The target is a C-type lysozyme inhibitor domain-containing protein from Weeksellaceae.

Target sequence: MKNCFLVLTLAATLFTACSKPENNNTENAESSLEQEAQILKCENGSTLTAIYFADGDMVAVKIKKDQEKEEKLSARGTNQNGDPFFGNSTYTWELLEDGKAGRLTHKDGSDCIYR

Starting nanobody, numbered sequentially along the chain: QVQLVESGGGLVQAGGSLRLSCAASGRTSSIYLMGWYRQAPGKQRELVAAIDNHNIIVYGDFVKGRFTISRGNAKNTVYLQMNSLSVEDTAVYYCAARDYNPELAFRISASTIDYWGQGTQVTVSS

The predicted pose of the binder on its target:
Amino acid sequence: MKNCFLVLTLAATLFTACSKPENNNTENAESSLEQEAQILKCENGSTLTAIYFADGDMVAVKIKKDQEKEEKLSARGTNQNGDPFFGNSTYTWELLEDGKAGRLTHKDGSDCIYR
Amino acid sequence: QVQLVESGGGLVQAGGSLRLSCAASGRTSSIYLMGWYRQAPGKQRELVAAIDNHNIIVYGDFVKGRFTISRGNAKNTVYLQMNSLSVEDTAVYYCAARDYNPELAFRISASTIDYWGQGTQVTVSS
Repeated sequence: MKNCFLVLTLAATLFTACSKPENNNTENAESSLEQEAQILKCENGSTLTAIYFADGDMVAVKIKKDQEKEEKLSARGTNQNGDPFFGNSTYTWELLEDGKAGRLTHKDGSDCIYR
Repeated sequence: QVQLVESGGGLVQAGGSLRLSCAASGRTSSIYLMGWYRQAPGKQRELVAAIDNHNIIVYGDFVKGRFTISRGNAKNTVYLQMNSLSVEDTAVYYCAARDYNPELAFRISASTIDYWGQGTQVTVSS
């Protein structure tokens, strides 16, 4: 799971390049704020990235929809199914499918599920 | 009722890498969050990385892409790959776990943790 080579500065950056290390086994996950964020897709063709981080004592998420400005959403709790959700004045992001998908809802009521 | 055992710490030169492991045993089925916190001398214990049952992964600000948390397929083991270490990373690293509590679902401070390992020392020399 993972690409290795060419992300230059990359590298430099850190990982390693080769980081490789490779070895490892994973399971899963690794991230730089700008890179390894997985791009999620809506069936209408829109794309979204979401990167979770610590904002003080709470989890928050930075989302970037299409070419829009990145926005921070703060944790608002869990929904009736126990799934986490986040929000700001413009968007709500609700995790679905154990974090494999999410619903992004705009304040105007429109929404899409990104996978 | 949950025991956490860390391994993988040690001495490393600046710029180097280490991989920490933590295995949980006992009554692990209620664990919601597992992660790593560290404590340098004279400082408070601070979040390094955590992963929850919804696969949300969160890192402390100082990590800056250098560390990666992952979970083993059996779910009661977590790992921390630490690259590009610097002397400021010298600390005791603790594995941590918390049972599910909906009032704490998005909390990540050390005060919300239910179970702690005994810690493994990481020392980065210049």

All structures and binding outcomes here are computed predictions, with no experimental measurements behind them.

The first variant is H54G/I108V. In the binder's CDR2 loop, His54 hydrogen-bonds to the backbone of target Gly82 and rests on Pro84. In CDR3, Ile108 lies against target Ala54, Asp57 and Met58, with a backbone hydrogen bond to Asp57. Once both mutations are made, the binder is predicted to grip far more loosely than the starting sequence, which remains the parent sequence. No reliable complex emerges. Both side chains shrink, so lost packing is plausible, though either mutation could be responsible.

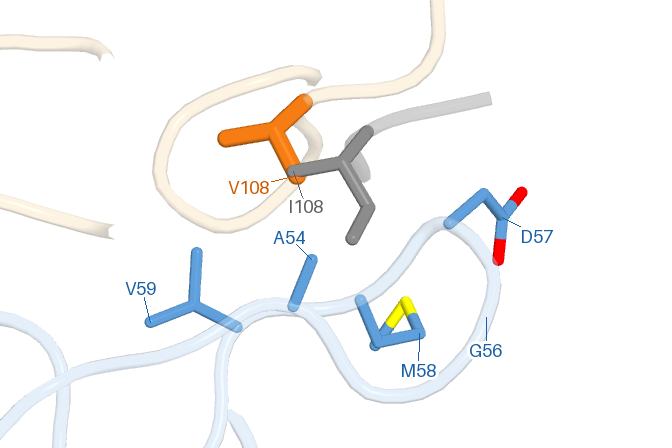
I108V near target Ala54, Asp57 and Met58, with the old side chain gray, the new one orange and target residues blue. Throughout, dashed lines are the polar contacts of just the one model drawn; only those that persist from model to model count as bonds in the text.

N55S shortens a CDR2 asparagine that hydrogen-bonds to the backbone of target Asp98. The mutation has essentially no effect on predicted binding and is set aside. Ser55 finds no lasting contact, but the binder shifts and its Tyr59 meets target Gln35. The hydrogen bond appears dispensable, or easily offset.

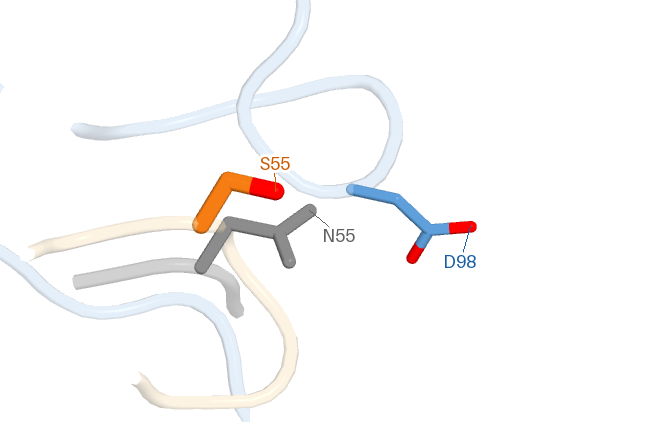
N55S beside target Asp98.

V58I adds a carbon to a CDR2 valine nestled against target Phe53, Ala54 and Val59. Compared with the parent sequence, the predicted outcome is a loss, so valine stays. Ile58 touches the same residues, but the binder moves, suggesting little room for extra bulk.

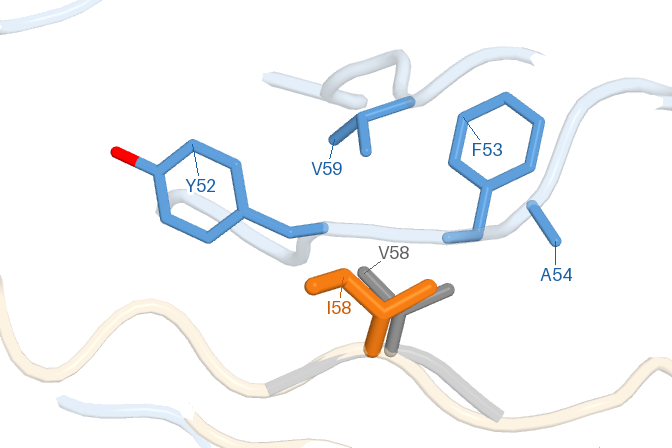
V58I with target Tyr52, Phe53, Ala54 and Val59.

I56Y replaces the CDR2 isoleucine that sits among target Tyr52, Pro84, Phe86 and Leu95. The computed verdict is strongly destabilizing for binding, and the variant is dropped. It cannot be placed on the target with confidence. This hydrophobic patch probably cannot accommodate a large, rigid ring with a polar tip.

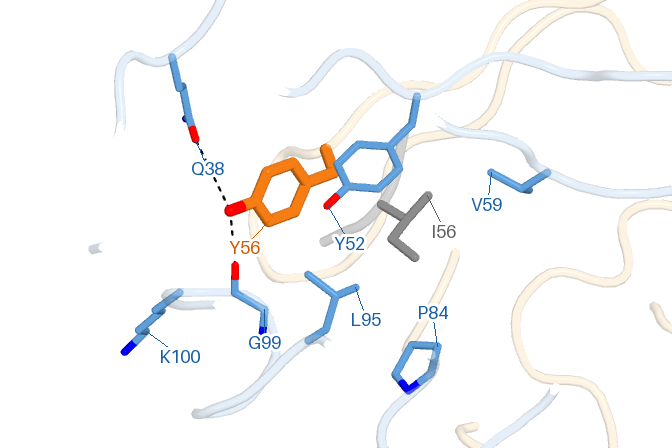
I56Y among target residues including Tyr52, Pro84 and Leu95.

R107L/S109Y alters CDR3, where Arg107 leans on target Met58 and Ser109 on Asp57. With these mutations, the binder is expected to hold much more loosely than the parent sequence, so neither is kept. No dependable binding geometry is found. Tyrosine may crowd the target loop, or leucine may substitute poorly for a flexible polar side chain; the two effects cannot be separated.

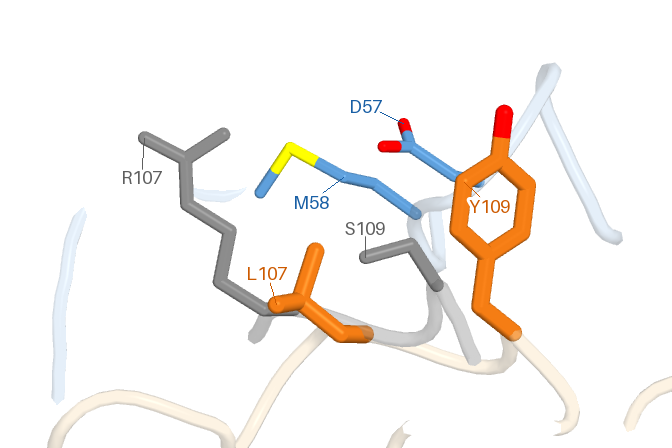
R107L/S109Y beside target Asp57 and Met58.

Y59N removes a CDR2 ring that only grazes target Ala54. It leaves predicted binding about the same, and tyrosine is retained. Asn59 brushes target Gln35 and Ala54, while a shift takes binder Ile108 off target Met58. The ring seems to contribute little at this edge of the interface.

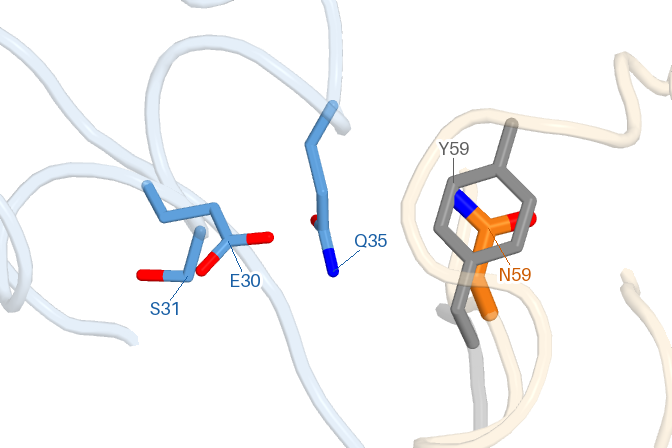
Y59N with target Glu30, Ser31 and Gln35.

N55S/A105L again replaces the asparagine bonded to target Asp98, and also enlarges a CDR3 alanine that scarcely reaches target Thr78. The predicted result is a gain, and this variant becomes the parent sequence. Leu105 settles against target Pro84, while Ser55 only skims Asp98. As the binder shifts, its Phe106 trades packing against target Thr78 for Val59, and its Ser109 leaves Asp57. Because N55S alone is neutral, the added hydrophobic surface of leucine is the likelier cause.

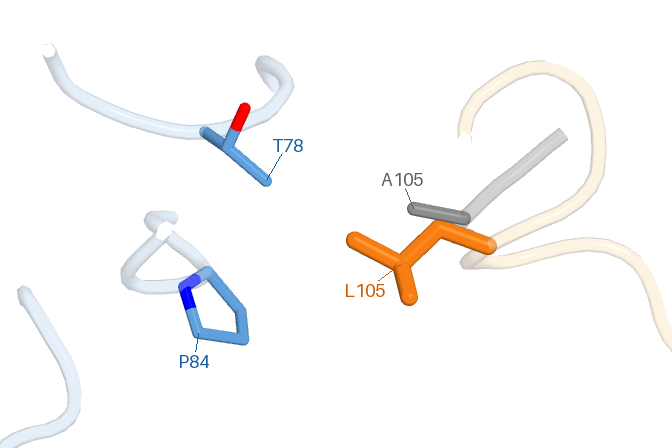
A105L beside target Thr78 and Pro84.

I56L/V58M makes conservative swaps in CDR2, where Ile56 now contacts target Tyr52, Phe86 and Leu95, and Val58 contacts Tyr52, Phe53 and Val59. The pair is computed to be severely destabilizing for binding and is discarded. No trustworthy complex is obtained. Both positions stay hydrophobic but lose their beta branching, which suggests that shape matters at one or both.

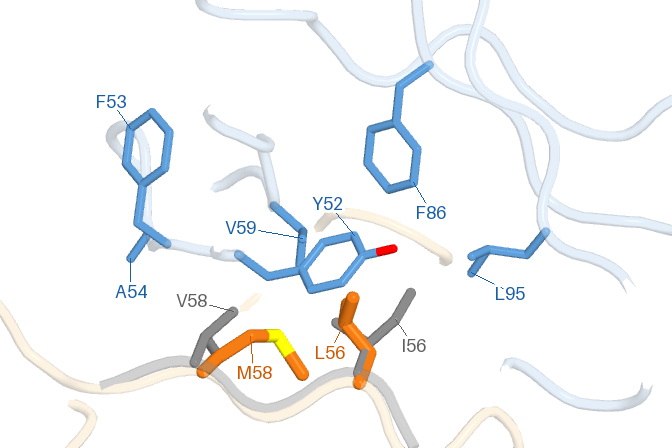
I56L/V58M laid onto the earlier design's pose, with target Tyr52, Phe53, Val59, Phe86 and Leu95.

V58Y/L105V enlarges the valine facing target Tyr52, Phe53 and Val59 and trims the leucine on Pro84. After these changes, the modelled grip is far looser than that of the parent sequence, which stands. Tyr58 keeps the same neighbours, and Val105 touches target Thr78 and Pro84. The binder shifts, gaining a hydrogen bond from His54 to target Asp83 and contact between Ser109 and target Asp57. However, His54 leaves target Pro84, and both Ile56 and Phe106 leave Phe86. The larger ring may lever the binder off the hydrophobic patch, although L105V could contribute.

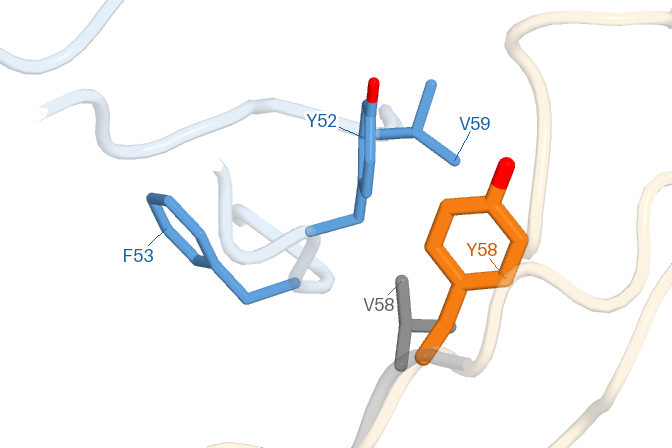
V58Y with target Tyr52, Phe53 and Val59, the old binder laid onto the new pose.

E103R/R107N rearranges charge in CDR3. Glu103 has no persistent target contact, whereas Arg107 now forms a salt bridge with target Asp57 and lies along Met58. The pair improves predicted binding and enters the parent sequence. Arg103 also lacks a steady partner, and Asn107 keeps the Met58 contact without the salt bridge. Binder Ser109 returns to target Asp57, while Phe106 leaves Gly77. These contacts do not clearly explain the gain, and neither mutation can be credited alone.

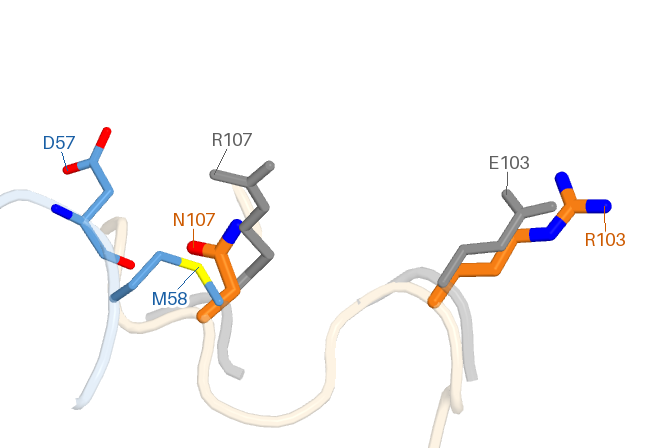
E103R/R107N with target Asp57 and Met58.

I57Y puts a ring at a CDR2 position that makes only glancing contact with target Tyr52. Against the parent sequence, the predicted outcome is a wash, so isoleucine stays. Tyr57 rests on target Gln35 and hydrogen-bonds to it through its own backbone. Meanwhile, binder Tyr59 loses Gln35, and Val58 moves from target Tyr52 to Ala54. The new contacts probably just replace old ones.

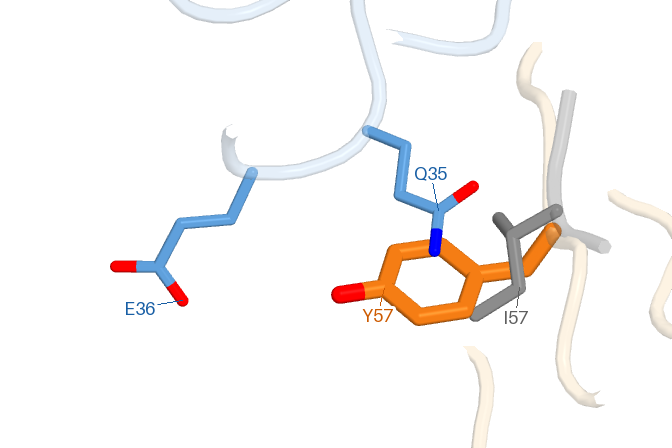
I57Y beside target Gln35 and Glu36.

I56R introduces a charge where isoleucine meets target Tyr52, Phe86 and Leu95. The prediction is strongly destabilizing for binding, and the mutation is rejected. Arg56 still reaches Tyr52 and Leu95 but not Phe86. In the shifted complex, binder His54 loses target Pro84, Val58 exchanges Val59 for Ala54, and Tyr59 slides from Gln35 to Glu36. Burying a charge is likely costly, and arginine, like tyrosine, may be too large here.

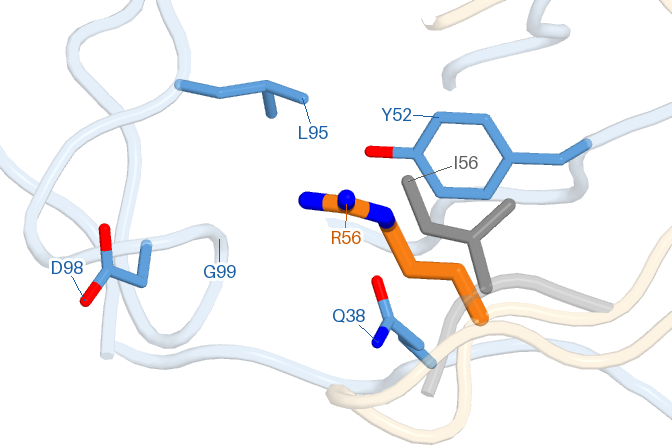
I56R with target Tyr52, Leu95 and Asp98, the old binder laid onto the new pose.

D52L replaces a CDR2 aspartate that has no stable contact with the target. With leucine in place, the binder is predicted to grip more tightly, and the variant becomes the parent sequence. Leu52 presses against target Val59. The binder resettles so that Ser55 hydrogen-bonds to the backbone of target Asp98, Val58 moves from target Tyr52 to Ala54, and His54 and Leu105 come off Pro84. The likely benefit is a nonpolar contact where an unpaired charge previously bordered a hydrophobic surface.

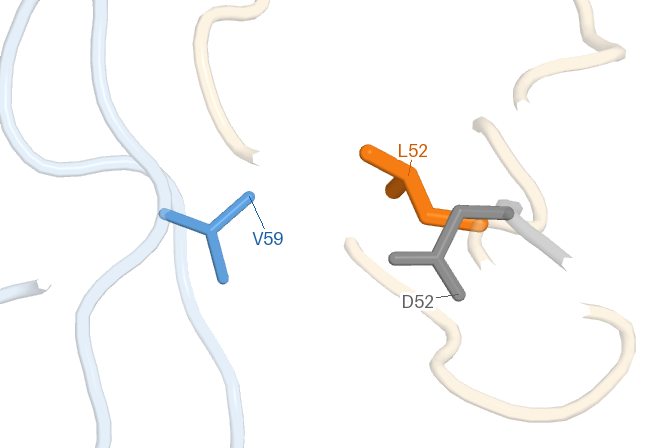
D52L beside target Val59.

V58R/S109R puts arginines where Val58 contacts target Phe53, Ala54 and Val59, and where Ser109 touches Asp57. The pair greatly weakens predicted binding and is not carried forward. The binder has no convincing placement. Although Arg109 might in principle pair with Asp57, a long charged side chain probably fits poorly at position 58, where even isoleucine is unfavorable. Crowding at position 109 is also possible.

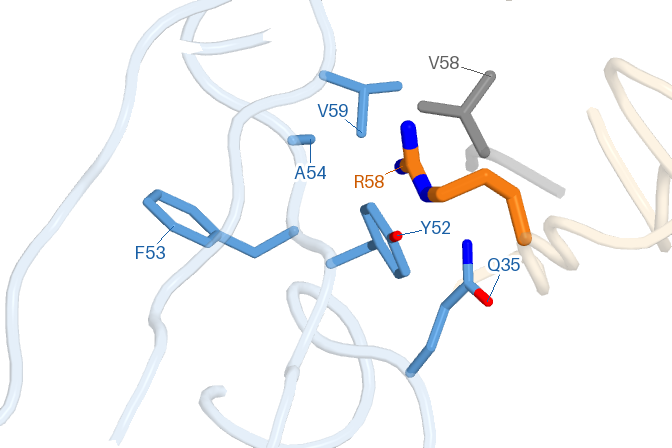
V58R among target residues including Phe53, Ala54 and Val59.

S55N restores the original asparagine in place of the serine now bonded to the backbone of target Asp98. The computed outcome is neither a gain nor a loss, so the parent sequence keeps serine. Asn55 holds no steady contact. The binder shifts, its His54 reaching target Pro84 and Leu95 and hydrogen-bonding to Asp98, while its Ile56 loses Leu95. Once again, other residues appear to compensate for a change at position 55.

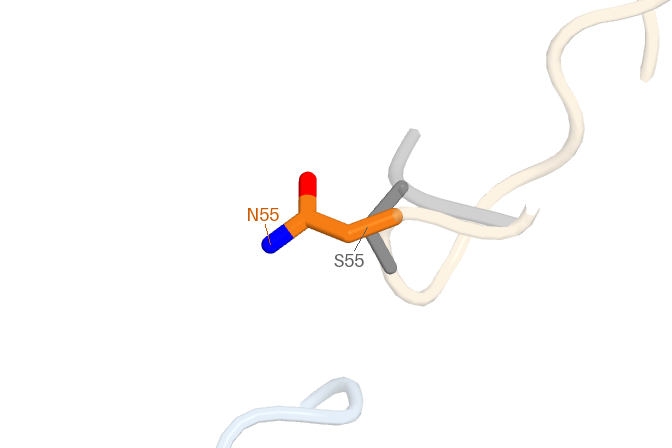
S55N, with the old binder laid onto the new pose.

The best design overall carries D52L/N55S/E103R/A105L/R107N. It is predicted to bind far better than the starting nanobody, and its interface is modelled with confidence.

Final sequence: QVQLVESGGGLVQAGGSLRLSCAASGRTSSIYLMGWYRQAPGKQRELVAAILNHSIIVYGDFVKGRFTISRGNAKNTVYLQMNSLSVEDTAVYYCAARDYNPRLLFNISASTIDYWGQGTQVTVSS

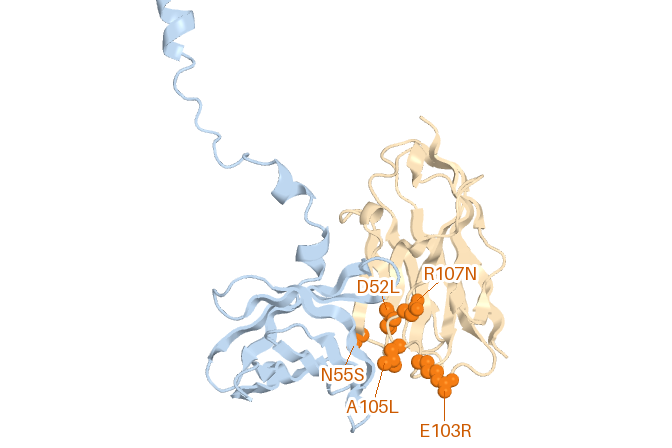
The whole final complex, with the target pale blue, the binder pale orange and side chains that differ from the start as orange spheres.

Against this target, the predictions favor closely fitted aliphatic side chains in CDR2: Leu52 against target Val59, Ile56 against Tyr52 and Leu95, and Val58 against Phe53, Ala54 and Val59. In CDR3, Phe106 lies among target Val59, Ala75, Pro84, Phe86 and Leu95, while Ile108 covers Ala54, Asp57 and Met58. Their backbones hydrogen-bond to those of target Val59 and Asp57, respectively. Both look like anchors, although Phe106 is never mutated and Ile108 never alone.

Around this core, the predictions favor leucine at binder position 105, which ends up against target Gly77. They also favor Arg103 and Asn107 as a pair, so a salt bridge to target Asp57 appears unnecessary. Binder positions 55, 57 and 59 tolerate the substitutions tried, without predicted benefit.

The changes to avoid are extra bulk or charge at binder positions 56 and 58, where even a conservative double swap fares badly in the models. Small Ser109 is also the safer choice, though large residues there are tested only alongside other mutations. Overall, the predictions favor preserving the shape of the hydrophobic core and adding nonpolar contact from nearby positions that touch little of the target.